Annotated walk-through: designing a minibinder against a YhcG N-terminal domain-containing protein

The surface that the binder covered was mostly helical, with loops at its edges. It mixed greasy side chains (Leu46, Met95, Phe98, Val101, Phe102, Ile107, Phe108) with polar ones (Thr38, Asn41, Thr45, Gln97) and a positively charged group, Lys90, Arg93 and Arg94. It belongs to the YhcG N-terminal domain-containing protein from Variovorax sp. PBS-H4; the sequence used may be one domain of it.

Target sequence: MATRKSPVSRKSQKPIGAQALVDDIRSLIADARLHVATTANATLTLLYWRVGQRIRTEVLGGDRAEYGEQIVVTLSRQLSAEHGSGFSDKNLRRMIQFAEVFPDEKIFAHRLCFSYEP

The binder was an 81-residue minibinder. Helices 2 and 3 supplied most of its contacts, and Phe23 on helix 1 packed on target Arg94. On helix 2, Asp28 and Asp32 formed salt bridges with target Lys90 and Arg93. Leu39, Met63 and Leu67 packed on target Phe98, while Phe71 sat against target Tyr48, Asn91, Arg94 and Met95.

Starting binder: SEEEEEEELEAFAAEVLPFIMQFRSADDEEQDEVFKEALKFMKEYVEENEGSSLGTYIVIIRMQAMLGFFFGAEEEEEEEQ

Here is the predicted structure of the unmutated complex.
């Protein structure tokens, strides 16, 4: 029966390198988890930017705040029902501001080539 | 270098903390203004660090972390539960 009390619960025949091996594997695991987390965050940030950019295009120029507000309310209602609270009206407005400040997709160029670390 | 990255990260965090504190205490209108100023800070930060792929990568991670706070970090806490 396997024991679950510790990840290193069995006896090792070569103890001199065993802790160094465990530490090396821990580093590999940490690096991989960092890469996964970083990739997920980068994907979500790009998504949010693209959503904001698309809404900006729809309202064309920004002088029609009431139209922009109605678009945000409509999108929030529909998208939150499908994808959850990440698309609240507050977050949609922040996505618009994000795309306003960064109007060029170039800030994601290295992220889209994310494997540059590779 | 890793030492330079660590020191620069600490400086970045110190500059971001006031935005977080202001955002938490703000009403809806003030939150919008704080977010706008945080984006302006991030734009200046990106511009100061452009031209290096390592710097660009670090800037993107920091932008994501700050944006995650403002977007409510919903993908980390609510989605996991």
């Amino acid at each position: 029966m396997a024991t679950r009390k510790s990840p290193v619960s069995r006896k090792s025949q070569k103890p001199i390198g065993a802790q160094a091996l465990v530490d090396d594997i821990r580093s590999l695991i940490a690096d991989a988890r960092l890469h996964v987390a970083t990739t997920a965050n980068a994907t979500l940030t790009l998504l949010y930017w693209r959503v904001g950019q698309r809404i900006r295009t729809e309202v064309l120029g920004g002088d029609r705040a009431e139209y922009g507000e109605q678009i945000v309310v409509t999108l929030s209602r529909q998208l939150s029902a499908e994808h959850g609270s990440g698309f609240s009206d507050k977050n949609l407005r922040r996505m618009i501001q994000f795309a306003e400040v960064f109007p060029d997709e170039k800030i994601f160029a290295h992220r889209l080539c994310f494997s540059y670390e590779p | 270098s890793e030492e330079e990255e660590e020191e620069e990260l600490e400086a970045f965090a110190a500059e971001v903390l006031p935005f977080i504190m202001q955002f938490r205490s703000a009403d809806d209108e003030e939150q919008d203004e704080v977010f706008k100023e945080a984006l302006k800070f991030m734009k200046e930060y990106v511009e100061e660090n452009e031209g290096s792929s390592l710097g660009t990568y670090i800037v993107i991670i920091r932008m994501q972390a700050m944006l995650g706070f403002f977007f409510g970090a919903e993908e980390e806490e609510e989605e996991e539960q």

All structures and binding effects described here are model predictions, not laboratory findings. Whether any of these designs really binds is unknown. Each candidate was compared with the incumbent, the best design so far.

1. The Tyr57Lys/Ile60Leu/Gly68Arg candidate, set against the starting design, was predicted to be a stronger binder of the target, and all three mutations were carried forward. All sit on helix 3. Tyr57 had only grazed target Thr38, and Lys57 made no steady contact. Leu60 packed on target Arg111, which Ile60 had hardly met. Arg68 packed on target Asn41, plausibly because its long side chain could reach where glycine has none.

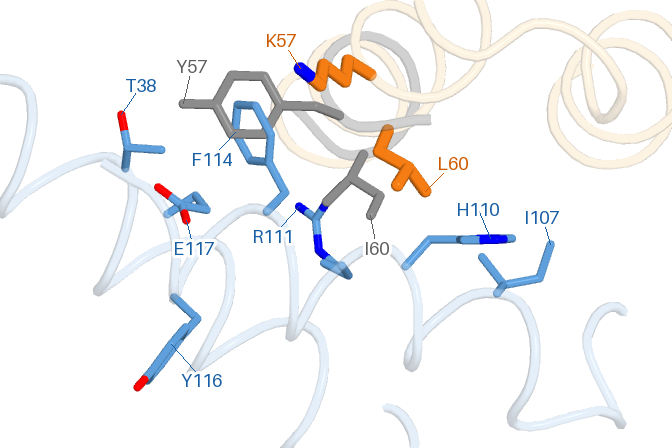
Close-up of Ile60Leu and Tyr57Lys near target residues Thr38, His110, Arg111 and Phe114, with the old side chains gray, the new ones orange and the target's residues blue. Each close-up shows one of several predicted models, with close polar atoms joined by dashes; a bond that most other predictions lack is treated as absent in the text.

2. Introduced into this binder, Gln31Tyr/Phe35His/Lys40Leu/Phe71Tyr was predicted to be a large setback for binding, so the incumbent stayed. On helix 2, Tyr31 packed on target Lys90 but lost Gln31's hydrogen bond to Arg94. His35 kept Arg94 and bonded to Gln97, and Leu40 packed on Val101. On helix 3, Tyr71 kept Tyr48 and Arg94 but lost Asn91 and Met95. The added hydroxyl may have suited that partly greasy site poorly, though the four changes cannot be separated.

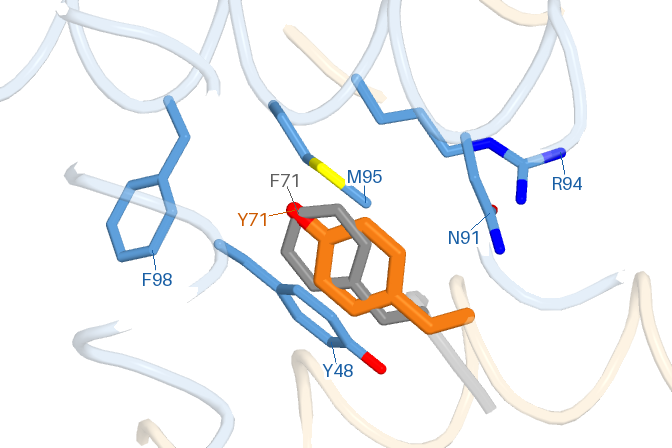
Close-up of Phe71Tyr near target residues Tyr48, Asn91, Arg94 and Met95.

3. Asp32Glu/Thr56His/Leu60Tyr/Gln64Ala was predicted to strengthen binding to the target, and all four mutations joined the incumbent. Tyr60's side chain hydrogen-bonded to the backbone of target Ala42 and packed on Ala42, Thr45 and Phe108, whereas Leu60 had packed on Arg111. His56 packed on target His110, and Ala64 packed on Asn41 and Thr45. Against this, Glu32 lost the salt bridges that Asp32 had made with Arg93 and Arg94. A likely contributor was tyrosine's pairing of an aromatic ring with a hydroxyl.

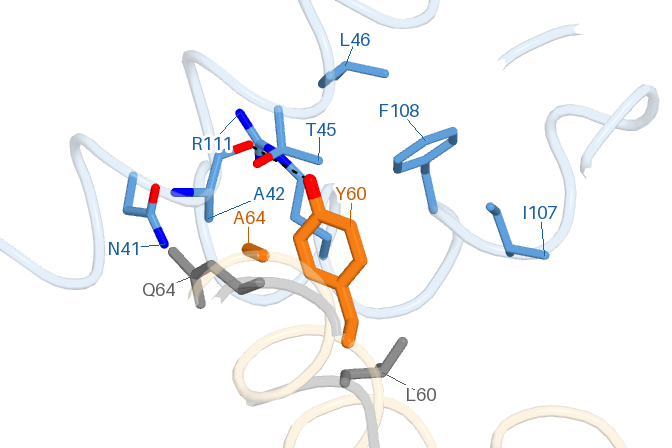
Close-up of Leu60Tyr and Gln64Ala near target residues Asn41, Ala42, Thr45 and Phe108.

4. Seemingly, the Leu39Lys/Lys43Tyr/Leu67Tyr/Phe71Gly candidate's predicted affinity for the target was far lower than the incumbent's, and the mutations were dropped. Leu39 had packed on target Gln97, Phe98 and Val101, Leu67 on Phe98, and Phe71 on Tyr48, Asn91, Arg94 and Met95. Lys43 had bonded to the backbone of Val101. The model gave no dependable placement for the new complex, so its contacts cannot be described. Putting a charge at 39 and removing the side chain at 71 plausibly cost greasy contact.

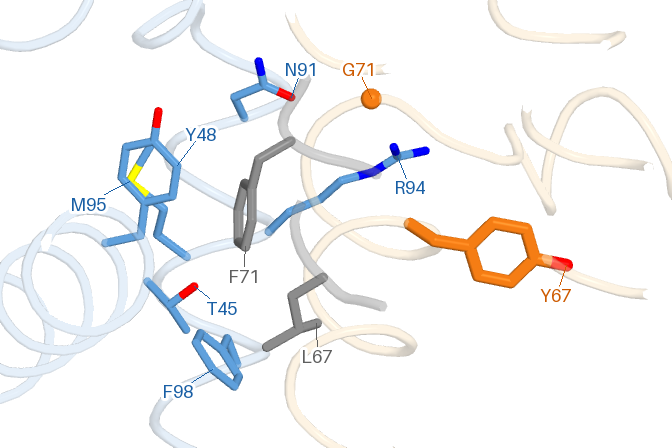
Close-up of Phe71Gly and Leu67Tyr near target residues Thr45, Tyr48, Met95 and Phe98.

5. The Phe35Trp/Glu75Gln/Glu78Thr candidate, set against the incumbent, was predicted to be a roughly equivalent binder of the target, and the incumbent was kept. Trp35 still packed on target Arg94 and Gln97 and added a hydrogen bond to Gln97. On helix 3, Glu75 and Glu78 gave up their packing on Gly86 and Ser85. Elsewhere, Glu32 gained a salt bridge with Arg94, while Phe71 lost its backbone hydrogen bond to Asn91. Tryptophan, also a large aromatic, could probably fill phenylalanine's role.

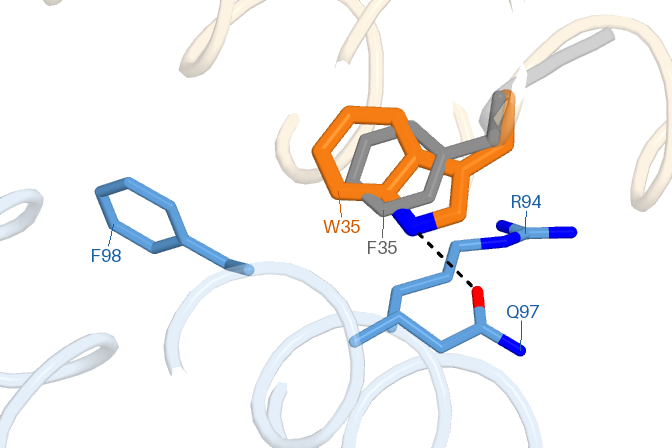
Close-up of Phe35Trp near target residues Arg94, Gln97 and Phe98.

6. Introduced into this binder, His56Ala/Val59Leu/Met63Ser/Glu74Ala was predicted to be a large setback for binding, and the incumbent stood. All four positions are on helix 3. Glu74 had formed salt bridges with target Lys90 and Arg94 and a hydrogen bond to Ser88; Ala74 kept only faint contact. Ser63 lost Met63's packing on Phe98 and Phe102, His56's packing on His110 went too, and Leu59 gained Leu112. Tyr60 also lost its bond to Ala42. Losing a negative charge beside two positive ones probably hurt, but its share is unknown.

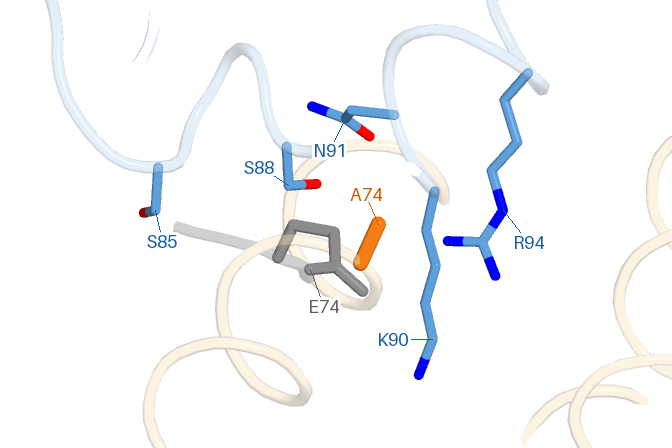
Close-up of Glu74Ala near target residues Ser88, Lys90, Asn91 and Arg94.

7. Leu67Thr/Phe70Leu/Glu78Asp was predicted to weaken binding to the target greatly, and it was not adopted. Leu67 had packed on target Phe98; Thr67 only brushed Thr45. Residue 70 lost its backbone hydrogen bond to Arg94, and Asp78 lost Glu78's packing on Ser85. Threonine is smaller and more polar than leucine, which may explain the lost contact with Phe98.

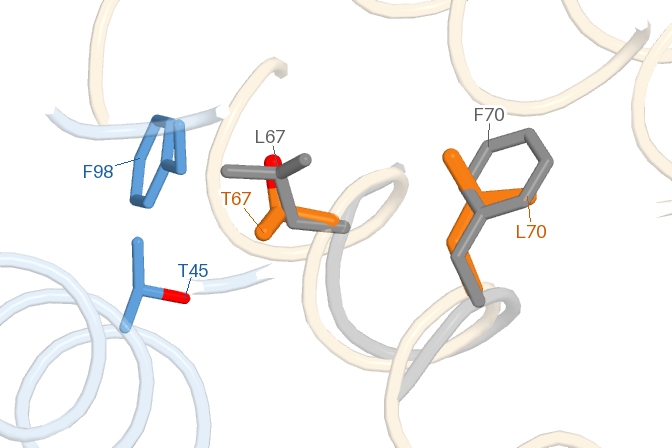
Close-up of Leu67Thr and Phe70Leu near target residues Thr45 and Phe98.

8. Seemingly, the Phe23Glu/Ala65Gln/Phe70Leu/Glu78Met candidate's predicted affinity for the target was far lower than the incumbent's, which remained in place. Yet Glu23 still packed on target Arg94 and added a salt bridge with it, and Leu70 kept the backbone hydrogen bond to Arg94. Residue 65 hardly touched Asn41 either way. Met78 lost the packing on Ser85, and Gln31 moved its hydrogen bond from Arg94 to Lys90. These contacts do not account for so large a drop.

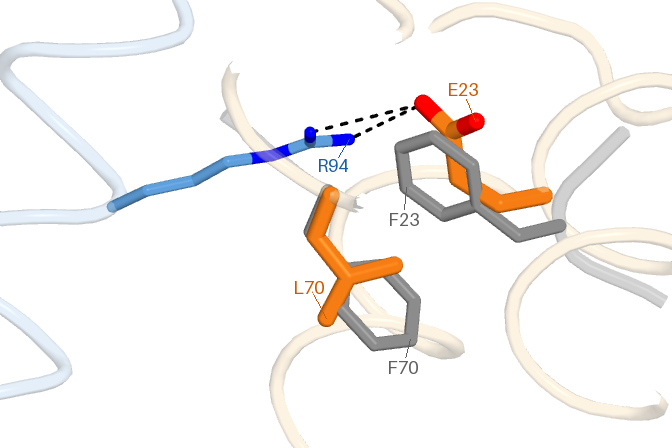
Close-up of Phe23Glu and Phe70Leu near target residue Arg94.

9. The Lys57Glu/Tyr60His/Glu74Met candidate, set against the incumbent, was predicted to be a weaker binder of the target, so nothing was carried forward. His60 kept target Phe108 and gained Leu112, but lost the hydrogen bond to Ala42's backbone and the packing on Ala42 and Thr45. Lys57's slight contacts with His110 and Phe114 vanished. Met74 made no steady contact; having no charge, it could not replace Glu74's salt bridges with Lys90 and Arg94, a plausible part of the loss.

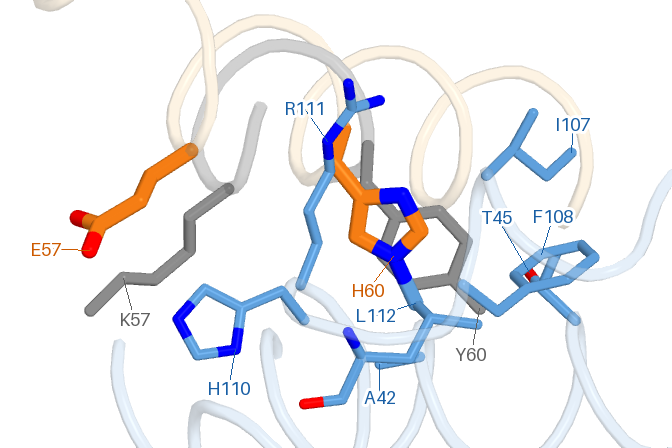
Close-up of Tyr60His and Lys57Glu near target residues Ala42, Thr45, Phe108 and His110.

10. Introduced into this binder, Gln31Arg/Glu32Phe/Val46Tyr/Leu54Thr was predicted to be an improvement for binding, and all four mutations entered the incumbent. On helix 2, Phe32 packed on target Arg93, Arg94 and Gln97, where Glu32 had barely met Gln97. Tyr46 packed on Ile107 instead of Phe102. Arg31 lost Gln31's hydrogen bond to Arg94, and loop residue 54 touched nothing before or after. Phenylalanine's bulky ring probably helped by covering more of the target, though it was not tested alone.

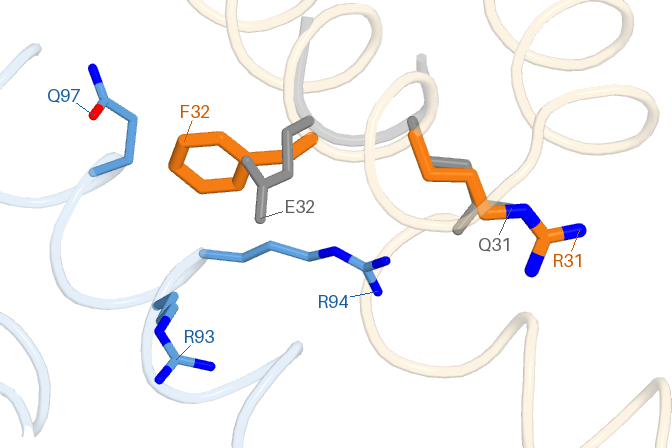
Close-up of Glu32Phe and Gln31Arg near target residues Arg93, Arg94 and Gln97.

11. Phe32Asp/Lys36Thr/Tyr60Thr/Arg68Ala was predicted to weaken binding to the target greatly, and the incumbent was retained. Asp32 exchanged Phe32's packing for a salt bridge with target Arg94. Thr36 swapped packing on Gln97 for a hydrogen bond, and Ala68 still packed on Asn41. The broadest loss was at 60: Tyr60 had bonded to the backbone of Ala42 and Leu46 and packed on four residues, but Thr60 barely met Ile107. Threonine was probably too small to cover that area.

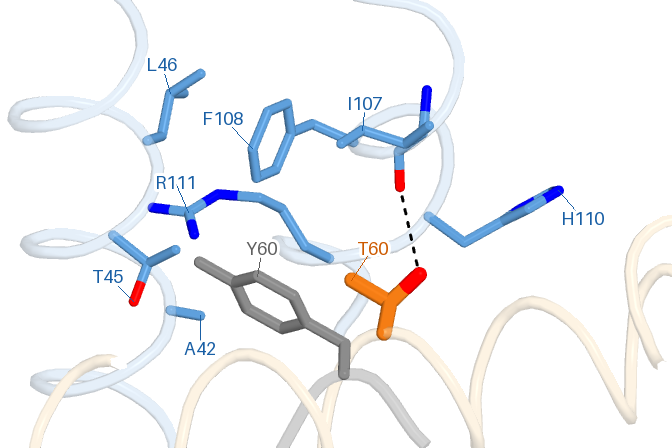
Close-up of Tyr60Thr near target residues Ala42, Thr45, Leu46 and Phe108.

12. Seemingly, the Leu39Ala/Lys43Gln/Tyr60Phe/Ala64Arg candidate's predicted affinity for the target was far lower than the incumbent's, and the mutations were set aside. The modelled complex was too uncertain to read new contacts from. The old ones included Leu39 on target Phe98 and Val101, Lys43 bonded to Val101's backbone, and Ala64 on Asn41 and Thr45. Phe60 keeps the ring but lacks the hydroxyl, so it could not make Tyr60's side-chain hydrogen bonds; that may have contributed.

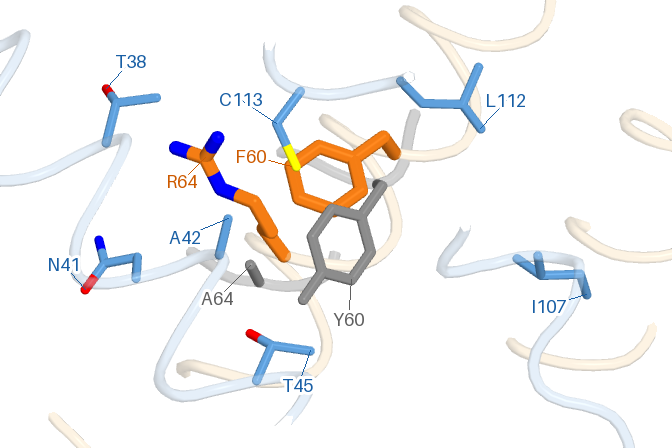
Close-up of Tyr60Phe and Ala64Arg near target residues Asn41, Ala42, Thr45 and Ile107.

13. The Tyr60Leu/Glu74Gly/Glu75Ala candidate, set against the incumbent, was predicted to be a weaker binder of the target, and the incumbent did not change. Leu60 kept target Phe108 but lost Ala42, Leu46, Thr45 and His110. Gly74 lost the salt bridge with Arg94, although Glu77 picked one up, and Ala75 gained a backbone hydrogen bond to Ser85. Leucine cannot hydrogen-bond through its side chain, a likely part of the deficit.

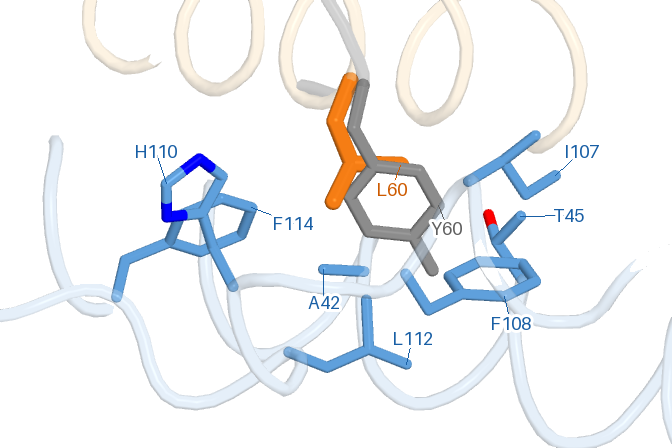
Close-up of Tyr60Leu near target residues Ala42, Thr45, Phe108 and His110.

14. Introduced into this binder, His56Ala/Tyr60Leu/Gly72Lys was predicted to be a large setback for binding, so the incumbent carried on. Leu60 packed on target Phe108 and Arg111 but again lost the bonds to Ala42 and Leu46. His56 had only grazed Ala109, and residue 72 made no steady contact in either form. Glu74 even gained a salt bridge with Lys90. The loss of tyrosine's polar contacts fits the direction of the result, but not clearly its size.

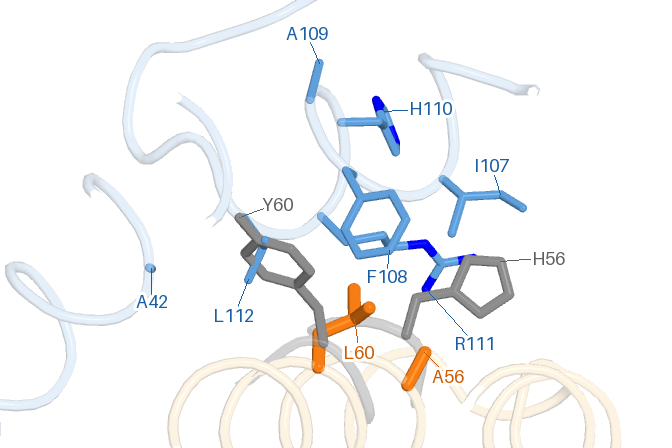
Close-up of Tyr60Leu and His56Ala near target residues Ala42, Phe108, Ala109 and Arg111.

15. Arg31Met/Phe32Trp/Tyr46Phe/Tyr60Gln was predicted to weaken binding to the target greatly, and none of it was kept. Phe32 had packed on target Arg93, Arg94 and Gln97, Tyr46 on Ile107, and Tyr60 across Ala42, Thr45, Phe108 and His110. No trustworthy arrangement emerged for the altered complex. Glutamine is polar but has no aromatic ring, so it probably could not replace Tyr60's packing.

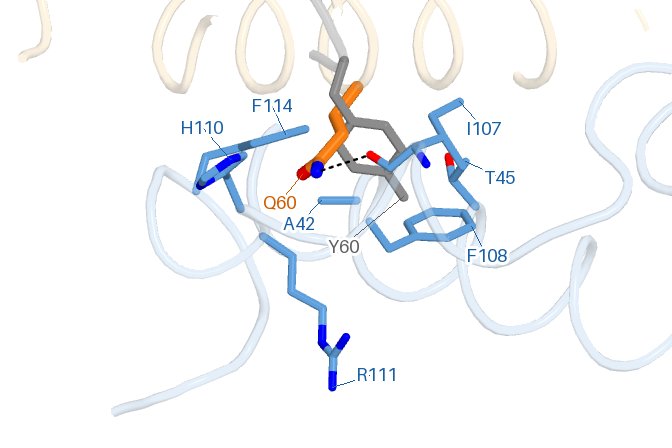
Close-up of Tyr60Gln near target residues Ala42, Thr45, Phe108 and His110.

16. Seemingly, the Asp28Glu/Tyr46Phe/Glu74His/Glu75Trp candidate's predicted affinity for the target was far lower than the incumbent's, which was left as it was. Glu28 still packed on target Lys90 but lost Asp28's salt bridge. His74 lost the salt bridge with Arg94, and Trp75 made no steady contact. Phe46 still packed on Ile107. Fewer charge pairs with the target's basic residues may account for part of the drop.

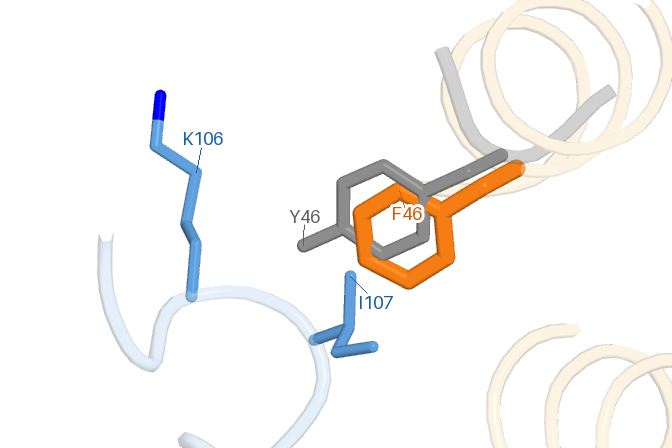
Close-up of Tyr46Phe near target residues Lys106 and Ile107.

17. The Phe32Tyr/Ala65Phe/Phe71Leu/Glu74Ala candidate, set against the incumbent, was predicted to be a weaker binder of the target, and it was not carried forward. Tyr32 kept target Gln97 but lost Arg93 and Arg94. Leu71 gained Phe98 but lost Asn91, including the backbone hydrogen bond. Ala74 lost its salt bridge with Arg94, and Arg31 now lay close to that same residue. Two positive charges near each other, with an acid removed, plausibly worked against binding.

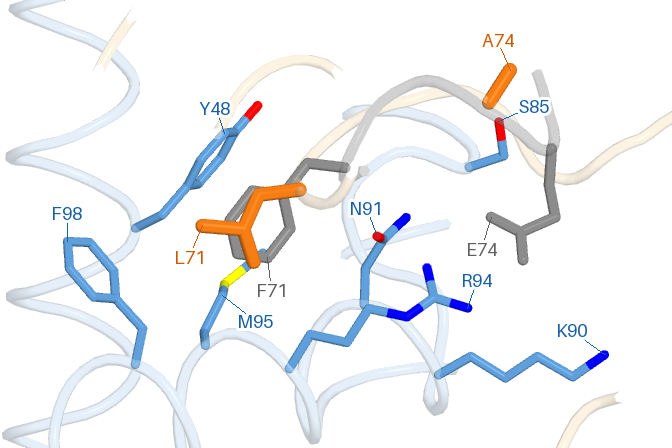
Close-up of Phe71Leu and Glu74Ala near target residues Tyr48, Asn91, Arg94 and Phe98.

18. Introduced into this binder, Phe32Asp/Phe35Gln/Phe71Leu/Glu74Phe was predicted to be a large setback for binding, and the incumbent was unchanged. Three phenylalanines that had all packed on target Arg94 were replaced, along with the glutamate that paired with it. The new pose was too unsure to interpret. Losing three aromatic rings and one negative charge around a single arginine is a reasonable, unproven explanation.

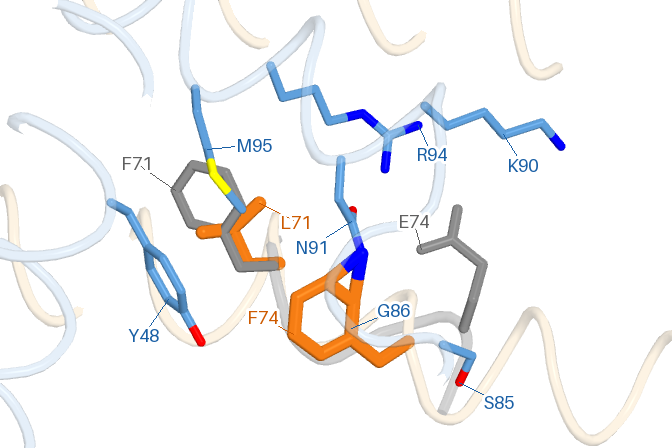
Close-up of Phe71Leu and Glu74Phe near target residues Tyr48, Asn91, Arg94 and Met95.

19. Lys36Thr/Tyr60Leu/Glu79Ala was predicted to weaken binding to the target, and the incumbent again stayed. Thr36 packed on target Gln97 and added a hydrogen bond to it, while residue 79 made no steady contact in either form. Glu74 gained a salt bridge with Lys90. Leu60, however, packed only on Phe114, giving up every listed Tyr60 contact. Those losses probably outweighed the gains.

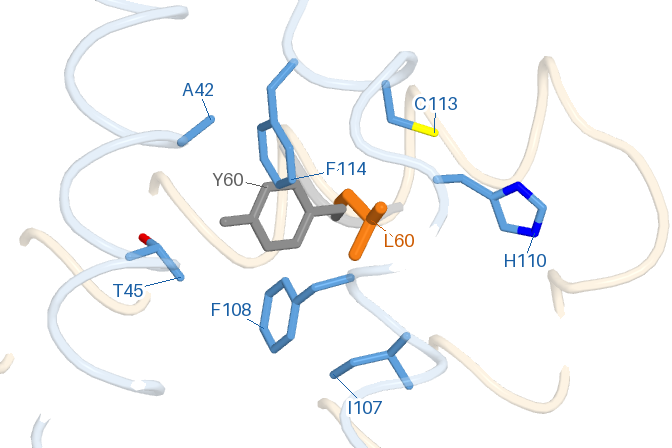
Close-up of Tyr60Leu near target residues Ala42, Thr45, Phe108 and Phe114.

The overall best was therefore the tenth candidate, predicted to bind far better than the starting design. Relative to that start it carried Gln31Arg, Asp32Phe, Val46Tyr, Leu54Thr, Thr56His, Tyr57Lys, Ile60Tyr, Gln64Ala and Gly68Arg.

Final binder: SEEEEEEELEAFAAEVLPFIMQFRSADDEERFEVFKEALKFMKEYYEENEGSSTGHKIVYIRMAAMLRFFFGAEEEEEEEQ

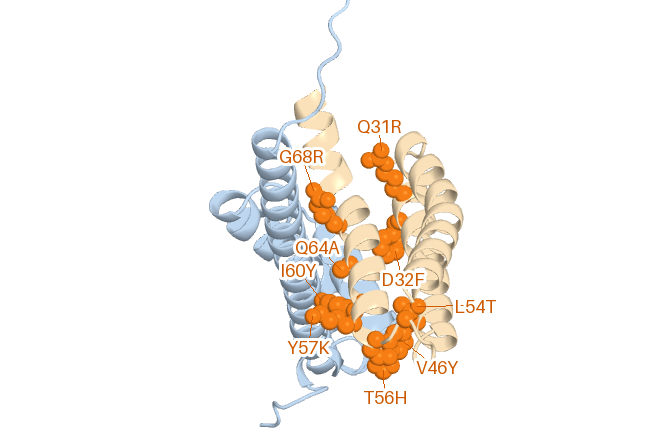
The whole final complex, with the target in pale blue, the binder in pale orange and the side chains that differ from the start as orange spheres.

What this target wants from a binder

The predictions most consistently favored tyrosine at binder position 60, where a ring and a hydroxyl together met target Ala42, Leu46, Thr45, Phe108 and His110. Histidine, threonine, phenylalanine, leucine and glutamine all appeared there in weaker candidates, though always with other mutations.

They also favored greasy side chains at 39, 63 and 67, facing target Phe98 and its neighbors, and phenylalanine at 71. Position 35 seemed to want a large aromatic: tryptophan was tolerated, while histidine and glutamine came in much weaker sets. Phenylalanine at 32 suited Arg93, Arg94 and Gln97 in the best design. Lys43 paired packing with a hydrogen bond to Val101's backbone, and both sets that replaced it fell sharply.

Near target Lys90 and Arg94, the predictions favored acids, with aspartate at 28 and glutamate at 74. Every set that removed Glu74 was weaker, but none tested it alone.

The designs to avoid, on this evidence, are those that put small or polar residues at the greasy positions, strip acids from beside the basic patch, or trade Tyr60 for a residue offering only part of its chemistry. Because mutations were made in groups, these remain modelled preferences, not proven rules.